# Mutating an antibody Fv against the immunity repressor

The target was the immunity repressor: MDDYGKRFGDAVAAELRAQRARKRITFDALAAQTGLAKTTVLNYLNGHRDIPMPAFFDLCRALDVSPRAIFLAAQDAIEDQ

The starting Fv had these heavy (HC) and light (LC) chains, each numbered sequentially: VH: EVQLQQSGPELVKPGASVKMSCKASGYSITDGRMHWVKQKPGQGLEWIGYIFTRKGEIKYNEKFKGKATLTSDKSSSTAYMELSSLTSEDSAVYYCARFTPHEYWGQGTLVTVSA VL: DIVMTQSPATLSVTPGDRVSLSCRASQSVDDRLHWYRQKSHESPRLLIKYVTLLDSGIPSRFSGSGSGSDFTLSINSVEPEDVGVYYCQNRYQLPYTFGSGTKLEIK

Here is the predicted structure of the unmutated complex.
């Protein structure tokens, strides 16, 4: 149980990080669009800190990705572990 | 680097069987599902089934039950598919693929069934 | 089985055009919908996963939209390398099913 939540959270961060890179959105732009400090965005996307739900939705909006798509991708990524 | 390397083309007669291989490198085949997909010349894609070696789980598309048999050998990290009672409808390219966590496809194995 | 219907069957375009490819499912696929491109004599290549997410190495000119049973793949400026057949795929329930494909050609 405790391992599942961490694995899921890590998969969410990894997918957000991947989508940022693929869409060529800078960390500075993402910070500006979300209103978060750049270091906070880095800590969230690198998995150094858990992403609070409000920040998660703000990050998805700034990246123009569906929160639902991120959850589905993360869920499927860890299901075979 | 993950790679799926499939066995070479097969020219076989109707009624025979053929067994093709898909060798995984860069990861162990026990770490997820290996899918198989059929593509007849000039046509679309059909999902055949998957094998999940670690969990001992095999699933088939009903259209391929009795036609395809999926197995694996974890020591060689190789998945296999055997097609039985071959007919001209079995002439196709057959792909192995991994869908999660990252997508990889083999290069395909051409099977030609000819009298 | 979930039937995936793609349109148009063939799309002929000039480089630089914006194009949209349609995929409709016979029932909701709950956004477990993926897009592939297959170039001549190659394996299928995943472009878009879960309706909207780019796969690794896919340029941002590709995008996906839609939900439930009605989906669109868009290319905002077609390049010559985009020639090929595009397939949508249901990964919601077994058997996984692919659409019949849309062939993209350059005029």

All structures and binding effects described here were inferred by computation, not observed in experiments.

## The light-chain loops and the target's C-terminal helix

With LC R32Y, Y50F and D55I, the first candidate's predicted association with the target deteriorated. Originally, LC Arg32 in CDR-L1 formed a salt bridge with target Asp76 and a hydrogen bond with Gln75. LC Tyr50 in CDR-L2 lay against target Ala69, Leu72, Ala73 and Asp76, hydrogen-bonding to the last. The candidate docked differently, with LC Tyr32 on target Gln19, Val65 and Ala69, LC Phe50 on Val65 and Ser66, and LC Ile55 without a lasting partner. Losing the polar links to Asp76 may have released the pose, although no mutation was isolated.

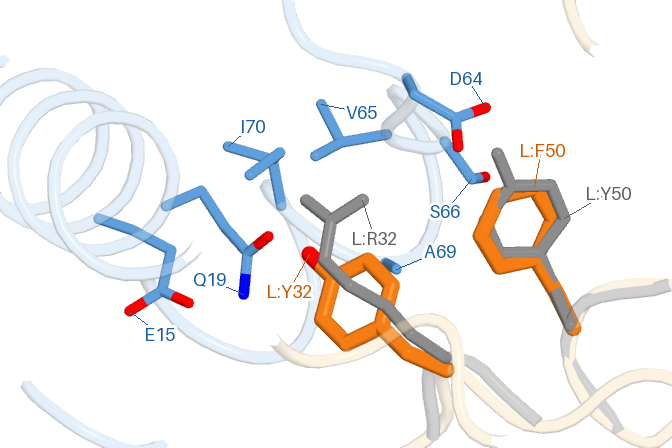
LC Y50F and R32Y near target Gln19, Val65, Ser66 and Ala69, with the old binder laid onto the new pose (old side chains gray, new ones orange, target residues blue). These views use one predicted model apiece and draw its polar contacts as dashes; some don't hold up in repeat predictions, and the text doesn't count them.

HC R33H and P101I together lowered predicted affinity sharply. HC Arg33 in CDR-H1 had paired with target Asp80, and HC Pro101 in CDR-H3 had rested on Ala77. The candidate could not be placed reliably. A shorter, mostly neutral histidine would probably lose the salt bridge, and replacing proline could have altered the loop.

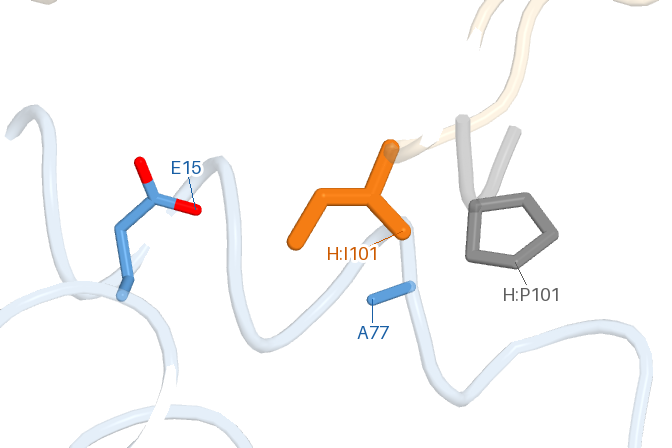
HC P101I laid onto the earlier design's pose, with target Glu15 and Ala77.

Modelled binding with LC D30E, Y50F and D55N improved, making this candidate the current lead. LC Glu30 kept the salt bridge and backbone hydrogen bond to target Arg68, while LC Phe50 kept the ring's packing without its hydrogen bond. LC residue 55 still only grazed target Arg22. Elsewhere, HC Thr100 exchanged a hydrogen bond to target Asp80 for packing on Asp76. These contacts did not clearly explain the gain.

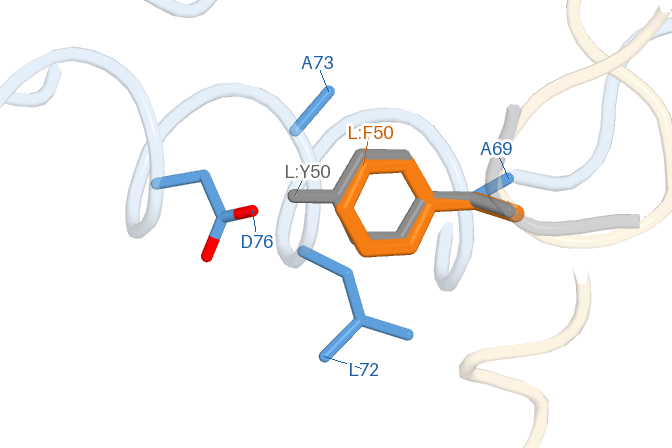
LC Y50F beside target Ala69, Leu72, Ala73 and Asp76.

If tested, LC F50E was expected to come out far behind the current lead. The phenyl ring had covered target Ala69, Leu72, Ala73 and Asp76, and no dependable complex emerged without it. Glutamate probably suited this patch poorly because it brought negative charge to a largely nonpolar surface beside an aspartate.

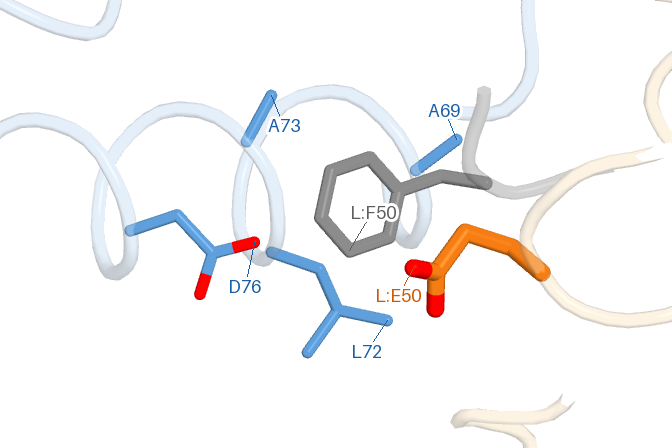
LC F50E with target Ala69, Leu72, Ala73 and Asp76.

HC T100A with LC D31Y seemed to help computed binding, and both were carried forward. LC Asp31 had touched only target Arg68, whereas the tyrosine spread across Ser66, Arg68 and Ala69 and hydrogen-bonded to Ser66. HC residue 100 moved from target Asp76 to Gln81. HC Arg33 traded salt bridges with target Glu79 and Asp80 for hydrogen bonds to the backbone of Asp80 and Gln81. The broader aromatic contact plausibly contributed, but this candidate could not separate the mutations.

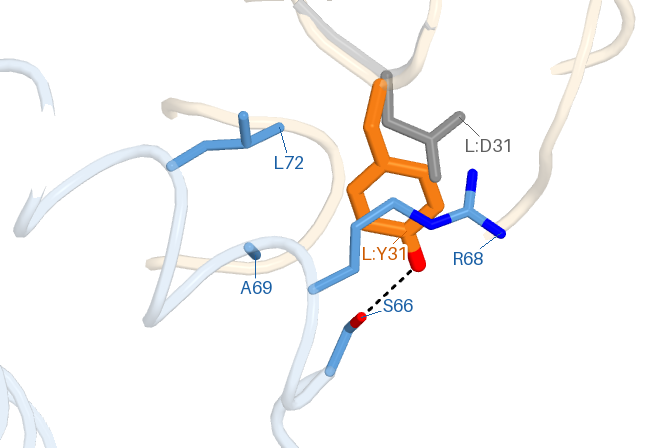
LC D31Y beside target Ser66, Arg68, Ala69 and Leu72.

## The surface around target Arg68 and Ala69

With HC A100S and LC F50Y, the modelled association weakened. Both new hydroxyls found partners, HC Ser100 in target Asp80 and LC Tyr50 in Asp76. However, HC Arg33 returned to a salt bridge with Asp80 and gave up its hold on the target's terminal backbone and Gln81. That rearrangement may have cost more than the added hydrogen bonds supplied.

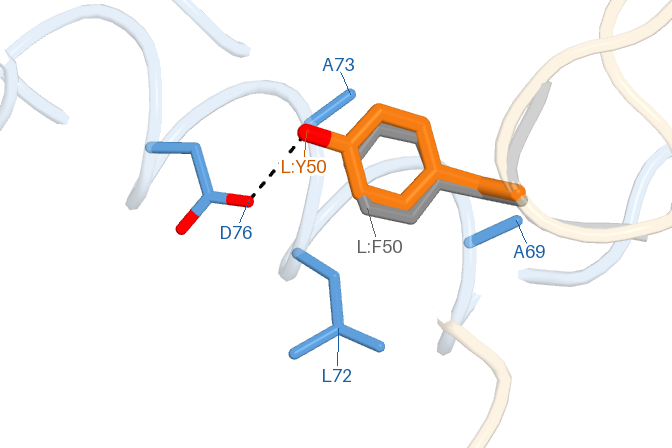
LC F50Y against target Ala69, Leu72, Ala73 and Asp76.

The effect of LC Y31N was a large drop in predicted affinity. Asparagine retained contact with target Arg68 but lost Ser66 and Ala69, and several HC contacts with target Asp80 and Gln81 also disappeared. This single mutation showed that LC Tyr31 mattered to the current lead, probably because its ring spanned a surface that a small polar side chain could not.

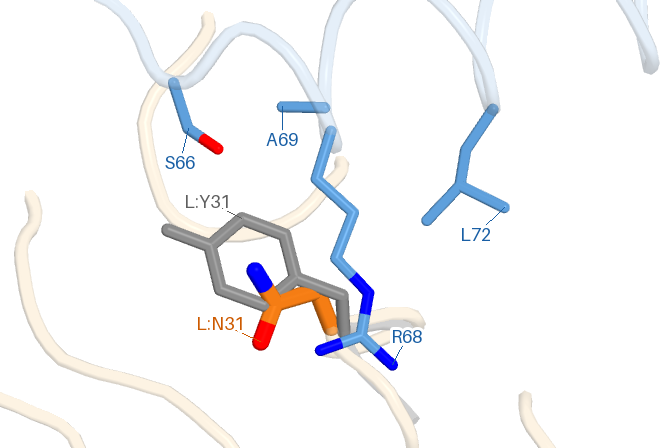
LC Y31N with target Ser66, Arg68, Ala69 and Leu72.

Computed binding with LC F50Q and S56G worsened greatly. LC Gln50 hydrogen-bonded to target Asp76 and still touched Ala69 and Leu72, but no longer packed against Ala73 or Asp76. LC residue 56 only brushed target Arg22 in either form. A hydrogen bond appeared to be a poor substitute for the ring, although glycine could also have loosened CDR-L2.

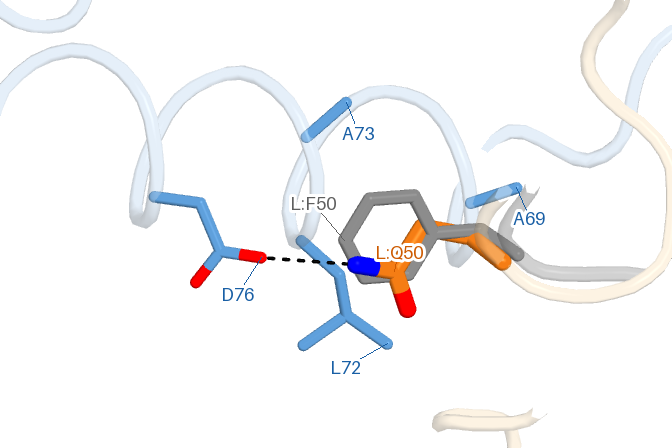
LC F50Q beside target Ala69, Leu72, Ala73 and Asp76.

In a test, LC Y31F was expected to finish about level with the current lead. Phenylalanine preserved the packing on target Ser66, Arg68 and Ala69 without the hydrogen bond to Ser66, while LC Phe50 lost touch with Asp76. Set beside the asparagine result, this suggested that the ring mattered more than the hydroxyl. The current lead kept LC Tyr31.

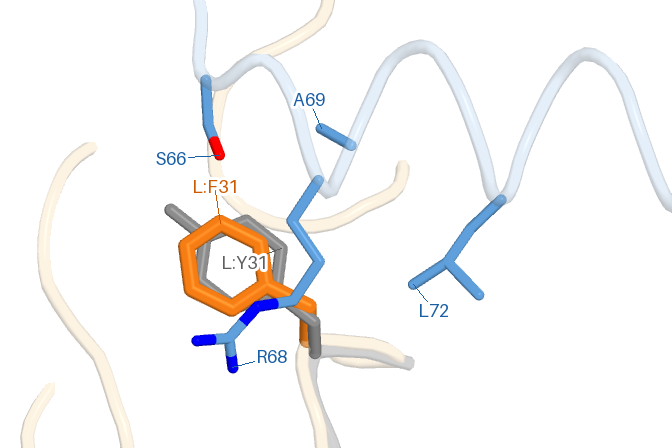
LC Y31F against target Ser66, Arg68, Ala69 and Leu72.

The reversion LC E30D appeared to help predicted binding and entered the current lead. By this stage LC Glu30 had lost its pairing with target Arg68 and merely skimmed Leu72. Aspartate packed against Arg68 and restored the salt bridge, while LC Ser60 gained contact with target Lys23. In this background, the shorter side chain probably placed its charge better.

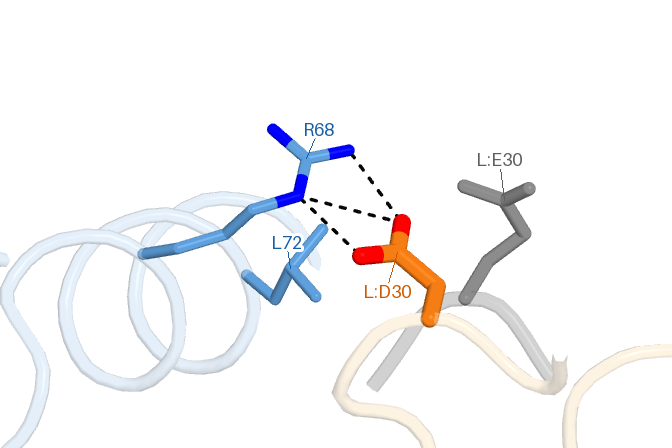
LC E30D near target Arg68 and Leu72.

## CDR-L2 and the heavy-chain edge

With LC F50L and L53Y, the predicted association deteriorated severely. LC Phe50 had covered target Ala69, Leu72 and Ala73, while LC Leu53 had nestled among Glu15, Gln19, Val65, Ala69 and Ile70, where two helices met. The candidate had no trustworthy docking arrangement. Tyrosine may have been too bulky for that site, leucine may have been an inadequate replacement for the ring, or both.

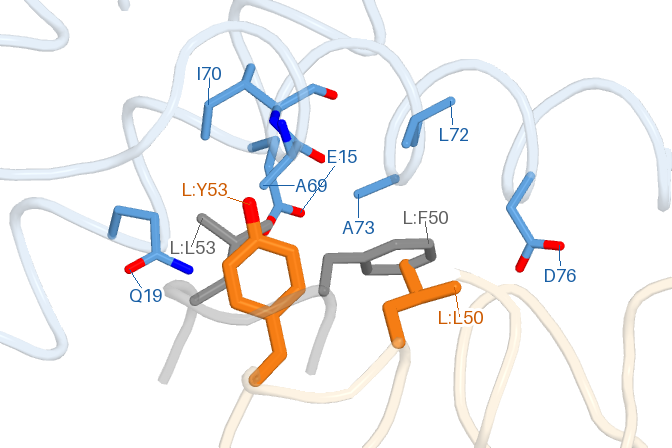
LC L53Y and F50L among target Glu15, Gln19, Ala69, Ile70, Leu72 and Ala73.

LC L54I and N55S left computed affinity essentially unchanged and were not retained. Like the leucine before it, LC Ile54 made backbone hydrogen bonds to target Gln19 and Arg22 and leaned on Arg22, and it also reached Lys23. LC residue 55 remained peripheral. The exchange was probably tolerated because it preserved both the backbone bonds and an aliphatic side chain.

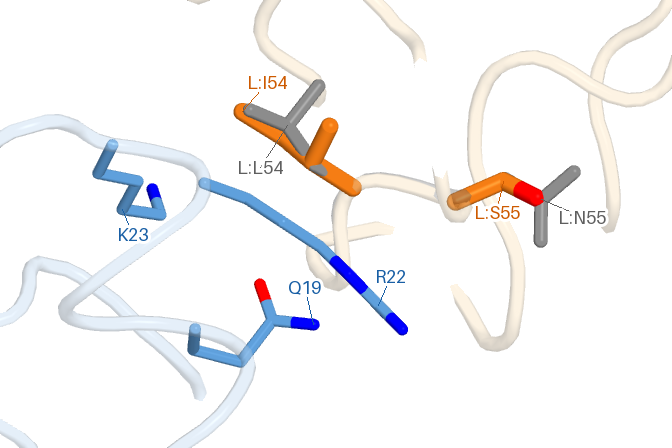
LC L54I and N55S beside target Gln19, Arg22 and Lys23.

Predicted binding with HC G32L, HC R54T and LC L54R worsened markedly. Beforehand, HC Gly32 had lain just within reach of target Gln81, HC Arg54 in CDR-H2 had paired with Asp80, and LC Leu54 had rested on Arg22. No reliable pose revealed the new contacts. Removing a salt bridge, adding bulk at a glycine and placing positive charge near target Arg22 and Lys23 were all possible causes.

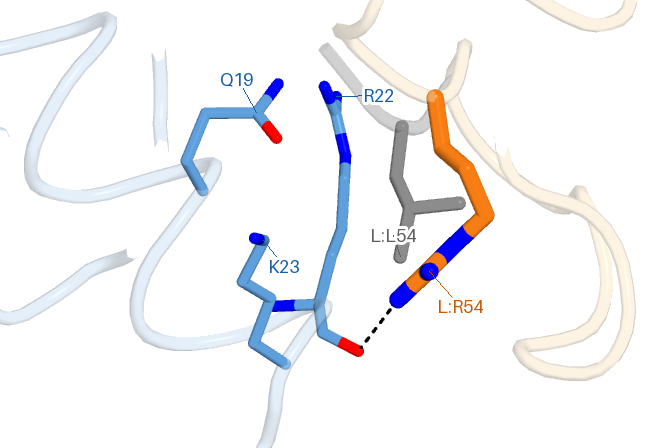
LC L54R with target Gln19, Arg22 and Lys23.

If tested, HC G32N was expected to roughly match the current lead. Glycine had made only glancing contact with target Gln81, and asparagine found no consistent partner, so the position seemed to contribute little directly. Glycine stayed.

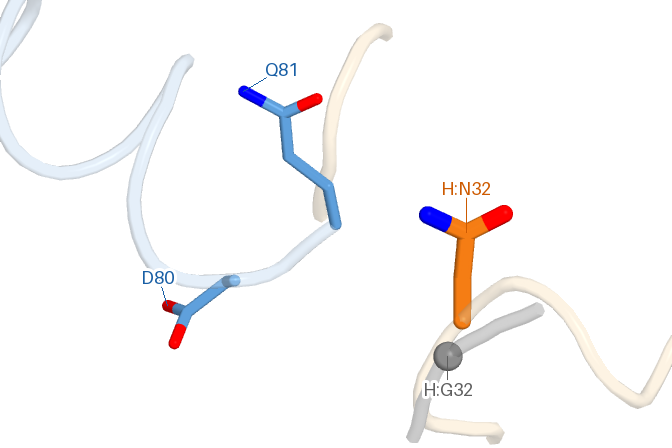
HC G32N near target Asp80 and Gln81.

HC K55W with LC L54Q seemed to hurt modelled binding badly. HC Lys55 had packed against target Asp80 and formed a salt bridge with it. Tryptophan lay on Gln81 instead, and HC Arg33 lost its contacts there. LC Gln54 kept the backbone hydrogen bonds to target Gln19 and Arg22 but lost the packing on Arg22. Disruption at either end of the interface could have accounted for the decline.

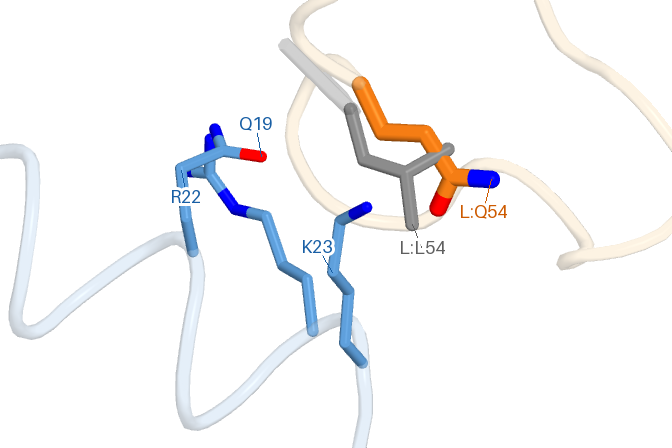
LC L54Q beside target Gln19, Arg22 and Lys23.

With LC F50Y and T52D, the predicted association improved, and both mutations were kept. LC Thr52 had hydrogen-bonded to the backbone of target Ser66. Aspartate preserved that bond, added one to the serine side chain and packed against Val65 and Ser66. LC Tyr50 retained the ring's contacts and gained packing and a hydrogen bond at target Asp76. Because F50Y had also appeared in a poorer candidate, its value may have depended on context, and neither mutation could be credited alone.

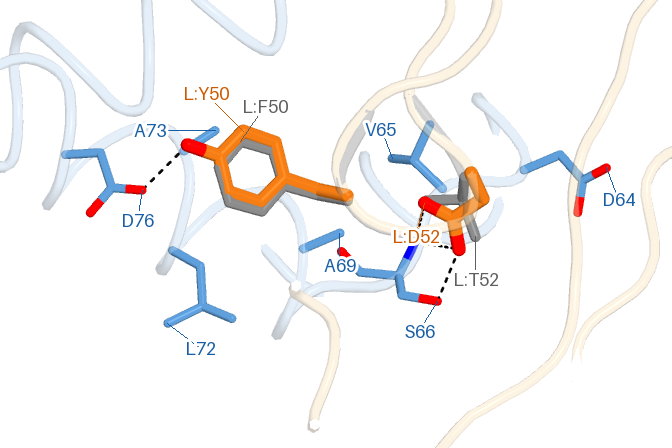
LC T52D and F50Y with target Val65, Ser66, Ala69, Leu72, Ala73 and Asp76.

## The interface as a whole

This candidate was the best overall and was predicted to bind far better than the starting Fv: VH: EVQLQQSGPELVKPGASVKMSCKASGYSITDGRMHWVKQKPGQGLEWIGYIFTRKGEIKYNEKFKGKATLTSDKSSSTAYMELSSLTSEDSAVYYCARFAPHEYWGQGTLVTVSA VL: DIVMTQSPATLSVTPGDRVSLSCRASQSVDYRLHWYRQKSHESPRLLIKYVDLLNSGIPSRFSGSGSGSDFTLSINSVEPEDVGVYYCQNRYQLPYTFGSGTKLEIK

Its confidently modelled complex carried HC T100A and LC D31Y, T52D and D55N. LC positions 30 and 50 had returned to their original residues.

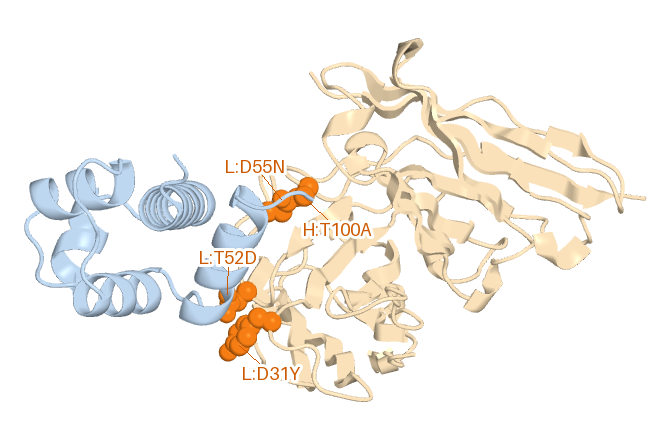
The whole final complex, with the target pale blue, the binder pale orange and side chains that differ from the start as orange spheres.

The predictions favored aromatic rings at LC 31 and LC 50, covering the target from Ser66 to Asp76. Tyrosine and phenylalanine performed alike at LC 31, and each appeared in improved candidates at LC 50. Around these rings, the favored design had a short acidic side chain at LC 30 for target Arg68, LC Asp52 for Ser66 and LC Arg32 for Asp76. It kept LC Leu53 between the helices, an aliphatic LC 54 against target Arg22, and the unvaried framework residue LC Lys49 paired with Glu15. At the target's tail, basic HC Arg33 and Lys55, aromatic HC Phe52 and small HC Ala100 engaged Asp80 and Gln81.

The predictions most clearly disfavored replacing the rings with glutamate at LC 50 or asparagine at LC 31. On the less direct evidence of combined mutations, they also argued against other nonaromatic residues at LC 50, extra bulk at LC 53, polar or positive side chains at LC 54, and removal of the basic residues facing target Asp76 and Asp80.